# Shaping a minibinder against TnpV

The target was the TnpV protein from Coprobacillaceae.

Target sequence: MVCEVGTYNQELWGQQHKRYLKEYKNVTYTTLLISGKLNSYFADINKQALERLETFIEQMKQAQGVTEQLKAENAFEWIGRMNNIRACAVEIVNTEIIYA

Starting binder sequence: SSPEERLHRKIMRAAREAMRRLVELFRRGEEPSAAEIERAVREHLARVRAAGISDEQERSRLDNRDDLREAFRDLAREAAQ

The predicted pose of the binder on its target:
Amino acid sequence: MVCEVGTYNQELWGQQHKRYLKEYKNVTYTTLLISGKLNSYFADINKQALERLETFIEQMKQAQGVTEQLKAENAFEWIGRMNNIRACAVEIVNTEIIYA
Amino acid sequence: SSPEERLHRKIMRAAREAMRRLVELFRRGEEPSAAEIERAVREHLARVRAAGISDEQERSRLDNRDDLREAFRDLAREAAQ
Repeated sequence: MVCEVGTYNQELWGQQHKRYLKEYKNVTYTTLLISGKLNSYFADINKQALERLETFIEQMKQAQGVTEQLKAENAFEWIGRMNNIRACAVEIVNTEIIYA
Repeated sequence: SSPEERLHRKIMRAAREAMRRLVELFRRGEEPSAAEIERAVREHLARVRAAGISDEQERSRLDNRDDLREAFRDLAREAAQ
């Protein structure tokens, strides 16, 4: 699988999603805010994002033969595949969860 | 309905009641003052505390008080027309 490579920071998912909600999904943000559910909502978003990322990475490692054996035999190839997989994983999380 | 749904409805009703004065001001073509918006937020907080919100729900509102003031102003403007 080939995905665009870019800079990402997964520790900021909650902040990115909060900004997205405030700007593009204001009714949703306002309802969560008035209901007092913002903190629990973003905790759940972070959990969903991490679970999706880990699941996608594992699936792609299996599909692309990214194993400890590959790492031992051809470290440069292993690194290249892992970098691509991580970039794709971030794009999937952004599309499905953070900017949905 | 579940207890959570009943609490949610009480919270949303409390918000509408707390915004009533702000809506009236907007309908008269007046901009609510910062003090009037803060009073509405304070009234809302008092009502939801009486309705039995959890400590986490209270802390979430206090952590986001600036956004809460802005939301009350914006929602009241929309409700006024």

Every structure here was predicted, and every verdict on binding was computed from those models rather than measured.

## Around the target's I34 and its neighbours

In round 1, the binder variant carrying I11W, E56S and A71S was predicted to be far weaker than the starting design, our baseline. The binder's I11, on helix 1, had rested against target I34, while E56 and A71 on helix 3 had only grazed the target. The variant could not be placed reliably. Tryptophan may have been too bulky beside I34, but its effect was not isolated.

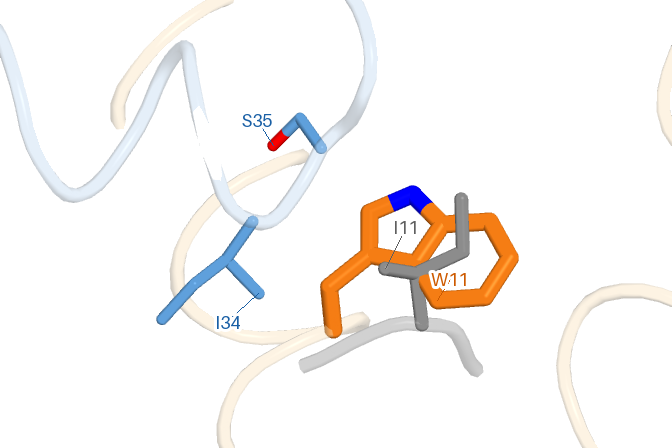
I11W overlaid on the earlier pose near target I34 and S35, with the old side chain gray, the new one orange and target residues blue. These views use one predicted model apiece and draw its polar contacts as dashes; the text follows the consensus of the predictions, so the two can differ.

Following E56P in round 2, the complex showed impaired predicted binding. The binder's E56 had merely brushed target G36, N39 and S40, yet with proline there was no convincing binding arrangement. Proline lacks the backbone hydrogen that helices use for bonding, so it may have disturbed helix 3.

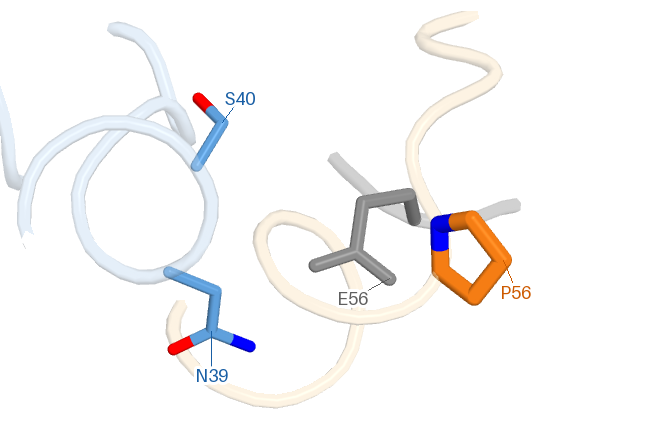
E56P superimposed on the earlier pose, beside target N39 and S40.

Round 3 combined H8M, D67G and L68F, and the modelled interaction suffered badly. The binder's H8 had hydrogen-bonded to target S35, and its L68 had packed against target L33 and I34. Its D67 had formed a salt bridge with target K22, hydrogen-bonded to Y29 and touched L33. No dependable pose remained. Glycine removed the acidic side chain and tends to loosen helices, although any of these mutations could have contributed.

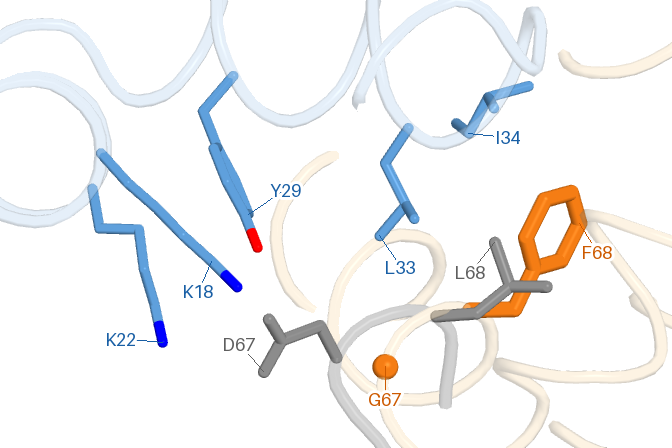
D67G and L68F with target K18, K22, Y29, L33 and I34.

The prediction for round 4, with E56Q, D67N and A71L, was probably a worse binder. Its placement was uncertain, so no new contacts could be read. Asparagine kept roughly the shape of binder D67 but gave up the charge that paired with target K22. That was a plausible cost, as was crowding from leucine where binder A71 had skimmed target T30 and L33.

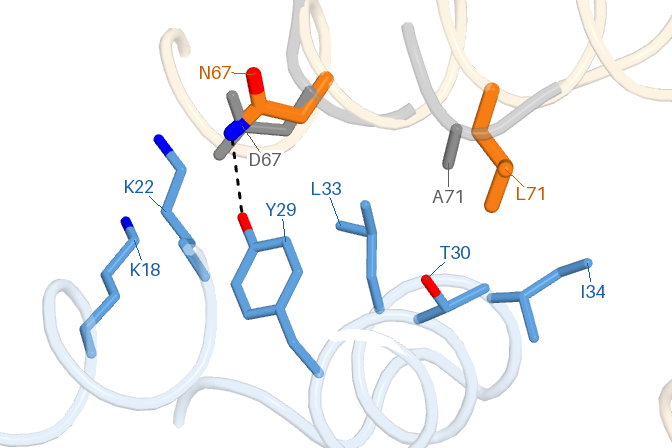
D67N and A71L with target K18, K22, Y29, T30, L33 and I34.

Round 5 tested E56Q alone, and predicted binding was essentially no different from the baseline. The glutamine still grazed target G36 and S40, while binder R61 stopped packing against target S35. This pointed to D67N, A71L or both as the trouble in round 4. The starting design remained the baseline.

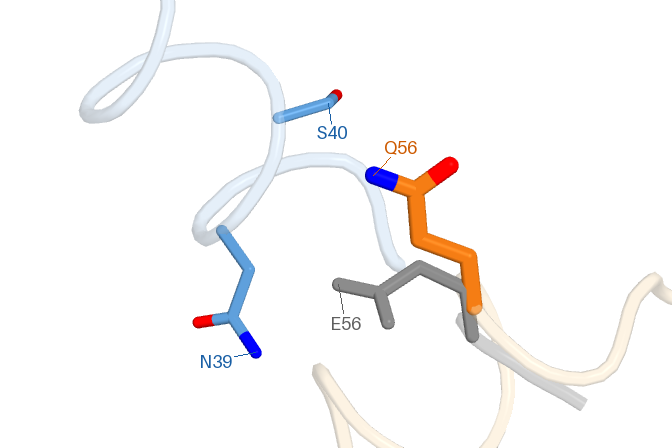
E56Q beside target N39 and S40.

Following H8W, A71L and F72M in round 6, computed binding was severely impaired. The binder's H8 had bonded to target S35, its A71 had lain near target T30 and L33, and its F72 had leaned on target I34. The variant had no trustworthy pose. Added bulk or the loss of the phenylalanine ring may have spoiled the fit.

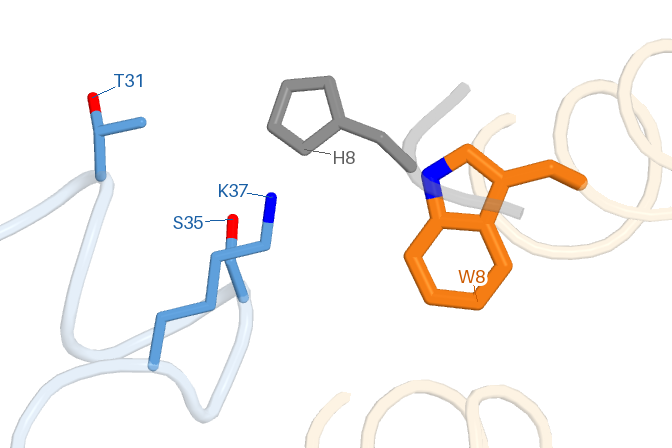
H8W laid over the earlier pose, near target T31, S35 and K37.

With H44I, L68S and L75N in round 7, the predicted interaction suffered heavily. The binder's H44, on helix 2, had scarcely reached target I34, but its L68 had covered target L33 and I34, and its L75 had met target T30. No clear docking emerged. Replacing leucines with polar residues plausibly stripped away hydrophobic packing, though the individual effects could not be separated.

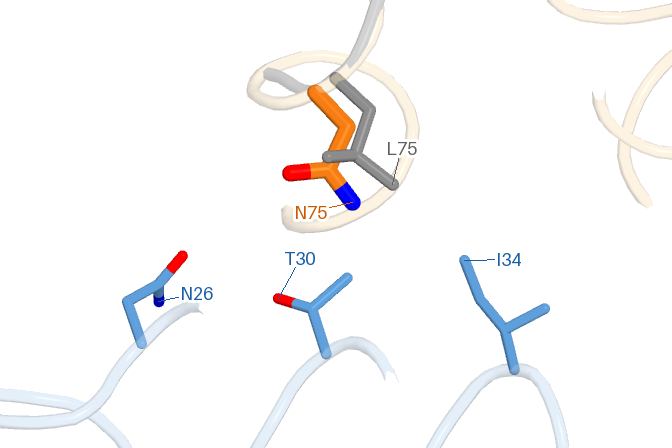
L75N overlaid on the earlier pose, with target N26, T30 and I34.

## The rim near target N39 and the helices behind it

Round 8 brought R59A, which the prediction marked as probably neutral. Arginine and alanine alike made only glancing contact with target N39, so the long, charged side chain apparently added little here.

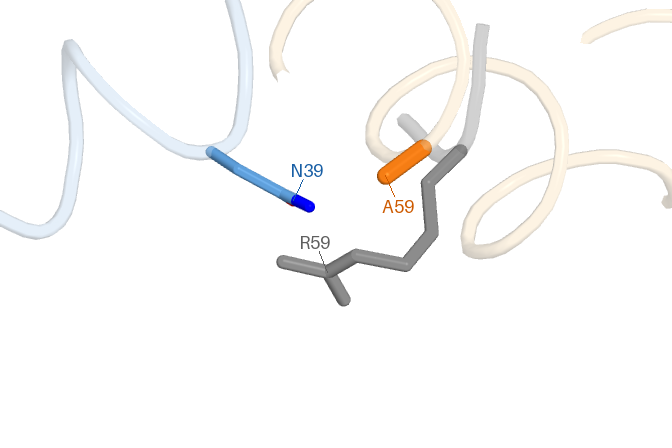
R59A beside target N39.

The E56L variant in round 9 was predicted to bind about as well as the baseline. Leucine brushed only target G36, and binder L75 lost its contact with target T30. Position 56 had now accepted charged, polar and hydrophobic side chains, which supported a backbone explanation for the proline result. Neither R59A nor E56L was kept.

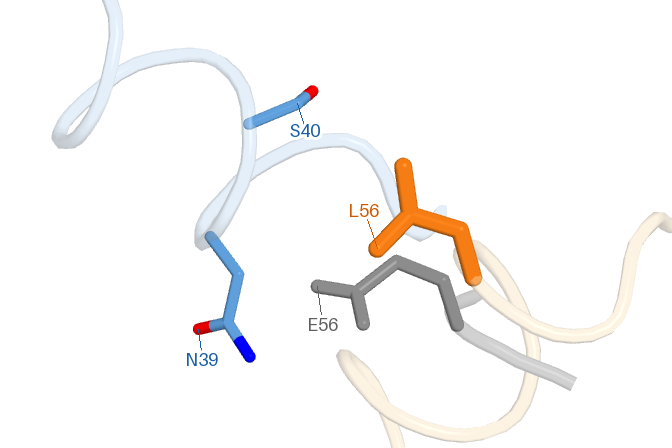
E56L beside target N39 and S40.

Following V48A in round 10, the complex showed improved predicted binding, and this variant became the baseline. Neither valine nor alanine at this helix 2 position touched the target consistently, but contacts shifted elsewhere. The binder's E4 gained a salt bridge to target K37, and its H44 and Q57 gained hydrogen bonds to the backbone of target I34 and S35, respectively. Meanwhile, binder H8 lost its bond to target S35, and binder R61 lost its bonds to the backbone of target I34 and S35. The smaller side chain may have let the helices settle differently.

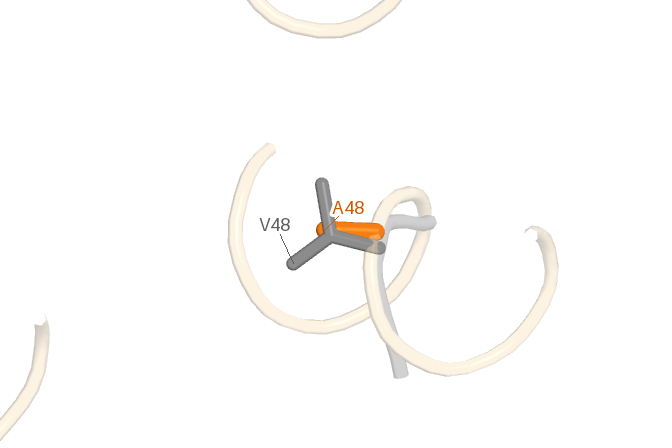
V48A, with no target residue close enough to be drawn.

Round 11 added M12A, S60A and L68I to that baseline, and the modelled interaction suffered greatly. The binder's M12 had packed against target I34, and its L68 against target L33 and I34. Its S60 had sat against target G36 and N39, hydrogen-bonding to the latter's backbone. The variant could not be positioned with confidence. Shortened or reshaped hydrophobic side chains and the missing hydroxyl were all possible causes.

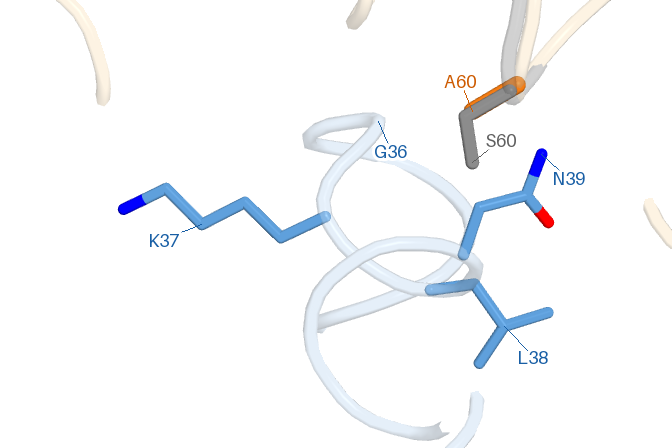
S60A superimposed on the earlier pose, with target G36, K37, L38 and N39.

## Helix 3, from the target's loop to its lysines

For D55P in round 12, the computed verdict was probably no change. Neither residue held a steady contact with the target, and the bridge from binder E4 to target K37 disappeared without evident cost. Proline was tolerated here, unlike at binder position 56, perhaps because it lay nearer the start of the helix.

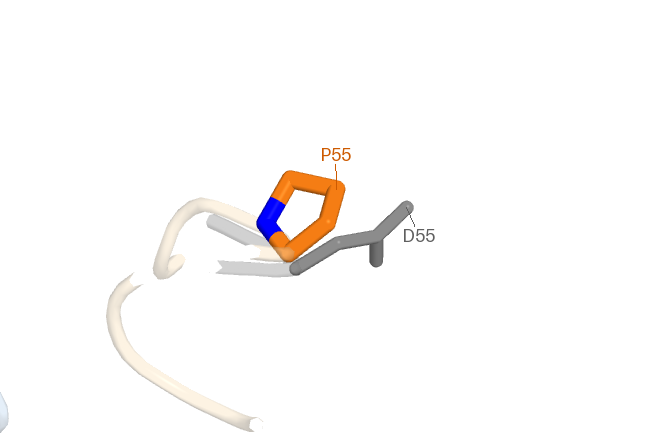
D55P, with no target residue near enough to show.

The D74N variant in round 13 was expected to bind much like the baseline. Binder position 74 had no lasting target contact before or after. Again the bridge between binder E4 and target K37 vanished, suggesting that it was dispensable.

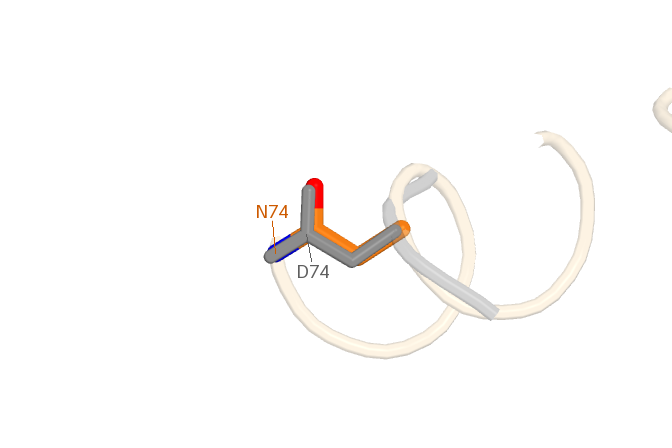
D74N, with no target residue within drawing distance.

Following D67E in round 14, predicted binding was about unchanged. In this baseline, binder D67 paired with target K18 and K22, hydrogen-bonded to Y29 and packed against L33. Glutamate retained only the K18 bridge and the L33 contact, so keeping a negative charge near the lysines may have mattered more than exact geometry. The baseline still carried only V48A.

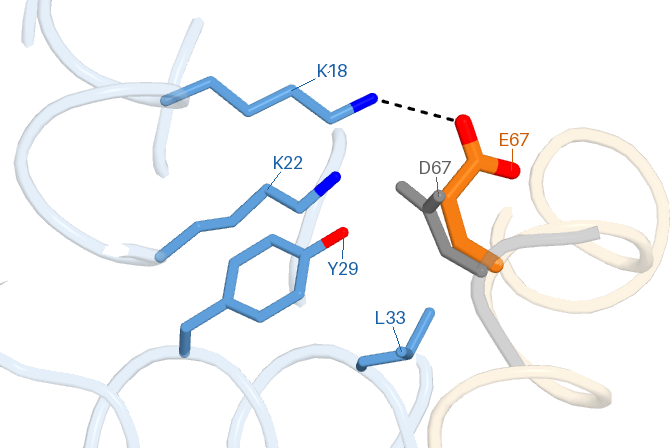
D67E with target K18, K22, Y29 and L33.

Round 15 combined A35E, R61L and D74N, and the predicted interaction benefited greatly, so all three entered the baseline. The binder's R61 had packed only against target G36, whereas leucine reached I34 as well. Binder positions 35 and 74 made no steady target contact in either form. Elsewhere, binder I11 gained packing against target S35 and binder F72 against target I34, while binder E4 and N64 let go of target K37 and L38, respectively.

Leucine offered the most direct explanation: the arginine had already lost its hydrogen bonds to the target backbone, and a nonpolar replacement suited I34. Still, R61L was never tested alone, and A35E could have helped indirectly.

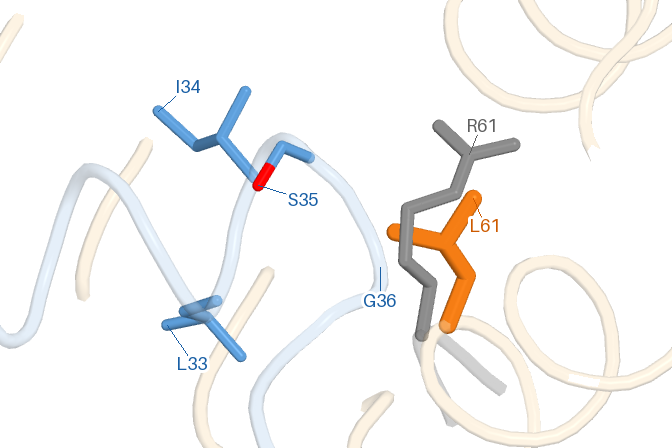
R61L with target L33, I34, S35 and G36.

The prediction for round 16, with L61P, D67A and E70M, was probably a much worse binder. The binder's L61 had covered target I34 and G36, its D67 had engaged target K18, Y29 and L33, and its E70 had paired with target K22. No reliable complex emerged. Proline may have distorted helix 3, while the other mutations removed the acids facing the lysines.

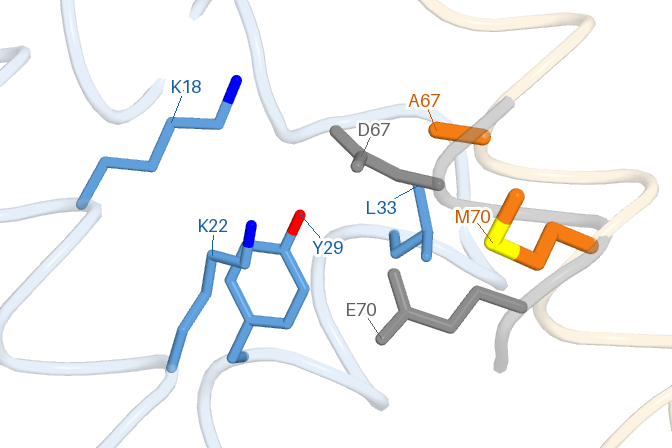
D67A and E70M with target K18, K22, Y29 and L33.

## The walls around target I34 and the binder's outer positions

In round 17, the variant with A15M, H44M and D63T was predicted to be far weaker than the baseline. Both methionines packed against target I34, as binder A15 had, but the hydrogen bond from binder H44 to that residue's backbone was gone. Threonine only grazed target N39, to which binder D63 had hydrogen-bonded. Binder N64 regained target L38, while binder F72 lost target I34. Extra hydrophobic bulk apparently did not make up for the lost hydrogen bonds, and may have crowded the site.

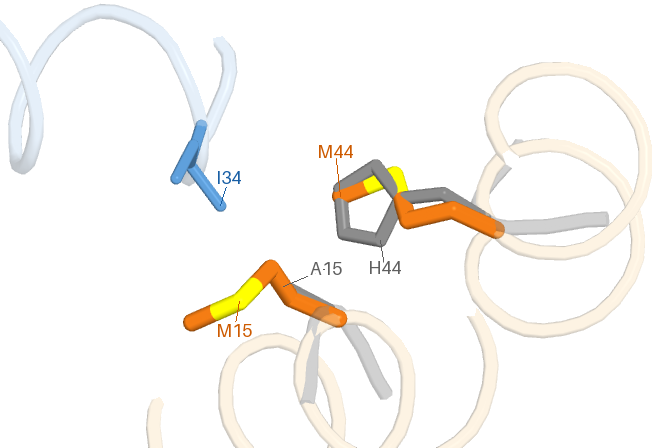
A15M and H44M around target I34.

Following P3A, E58D and N74D in round 18, computed binding was essentially unchanged, and the baseline stood. None of these binder positions contacted the target consistently, before or after. That the reversal at position 74 was tolerated agreed with round 13.

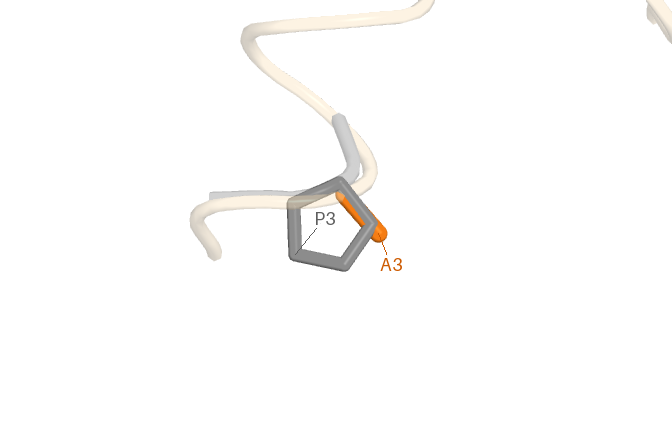
P3A, with no target residue close enough to appear.

## The interface as a whole

The best design came from round 15 and carried A35E, V48A, R61L and D74N. It was predicted to bind far better than the start, with a confidently modelled interface.

Final binder sequence: SSPEERLHRKIMRAAREAMRRLVELFRRGEEPSAEEIERAVREHLARARAAGISDEQERSLLDNRDDLREAFRNLAREAAQ

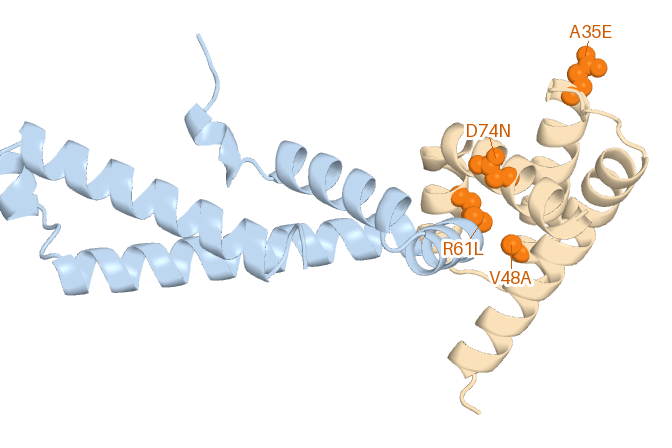
The whole final complex, with the target pale blue, the binder pale orange and side chains that differ from the start as orange spheres.

So what did this target want? Above all, the predictions favored a close hydrophobic fit around target I34, supplied by binder I11, M12, A15, L61, L68 and F72, with L68 also covering target L33. Away from that surface, they preferred alanine to valine at binder position 48.

Around this centre, the favored design placed hydrogen-bonding side chains. Binder H44 and Q57 reached the backbone of target I34 and S35, binder S60 reached the backbone of target L38 and N39, and binder D63 and N64 bonded to target N39. Acidic residues at binder positions 67 and 70 met target K18 and K22, and either aspartate or glutamate served at 67.

The predictions disfavored proline at binder position 56. They also went against combinations that put proline at 61, removed those acids or hydrogen-bonding groups, introduced bulky residues near target I34 and S35, or made the hydrophobic contacts smaller or polar, although these warnings rested on mutations made together. Binder positions 55, 59 and 74 tolerated the substitutions tried, and looked like the safer places to vary.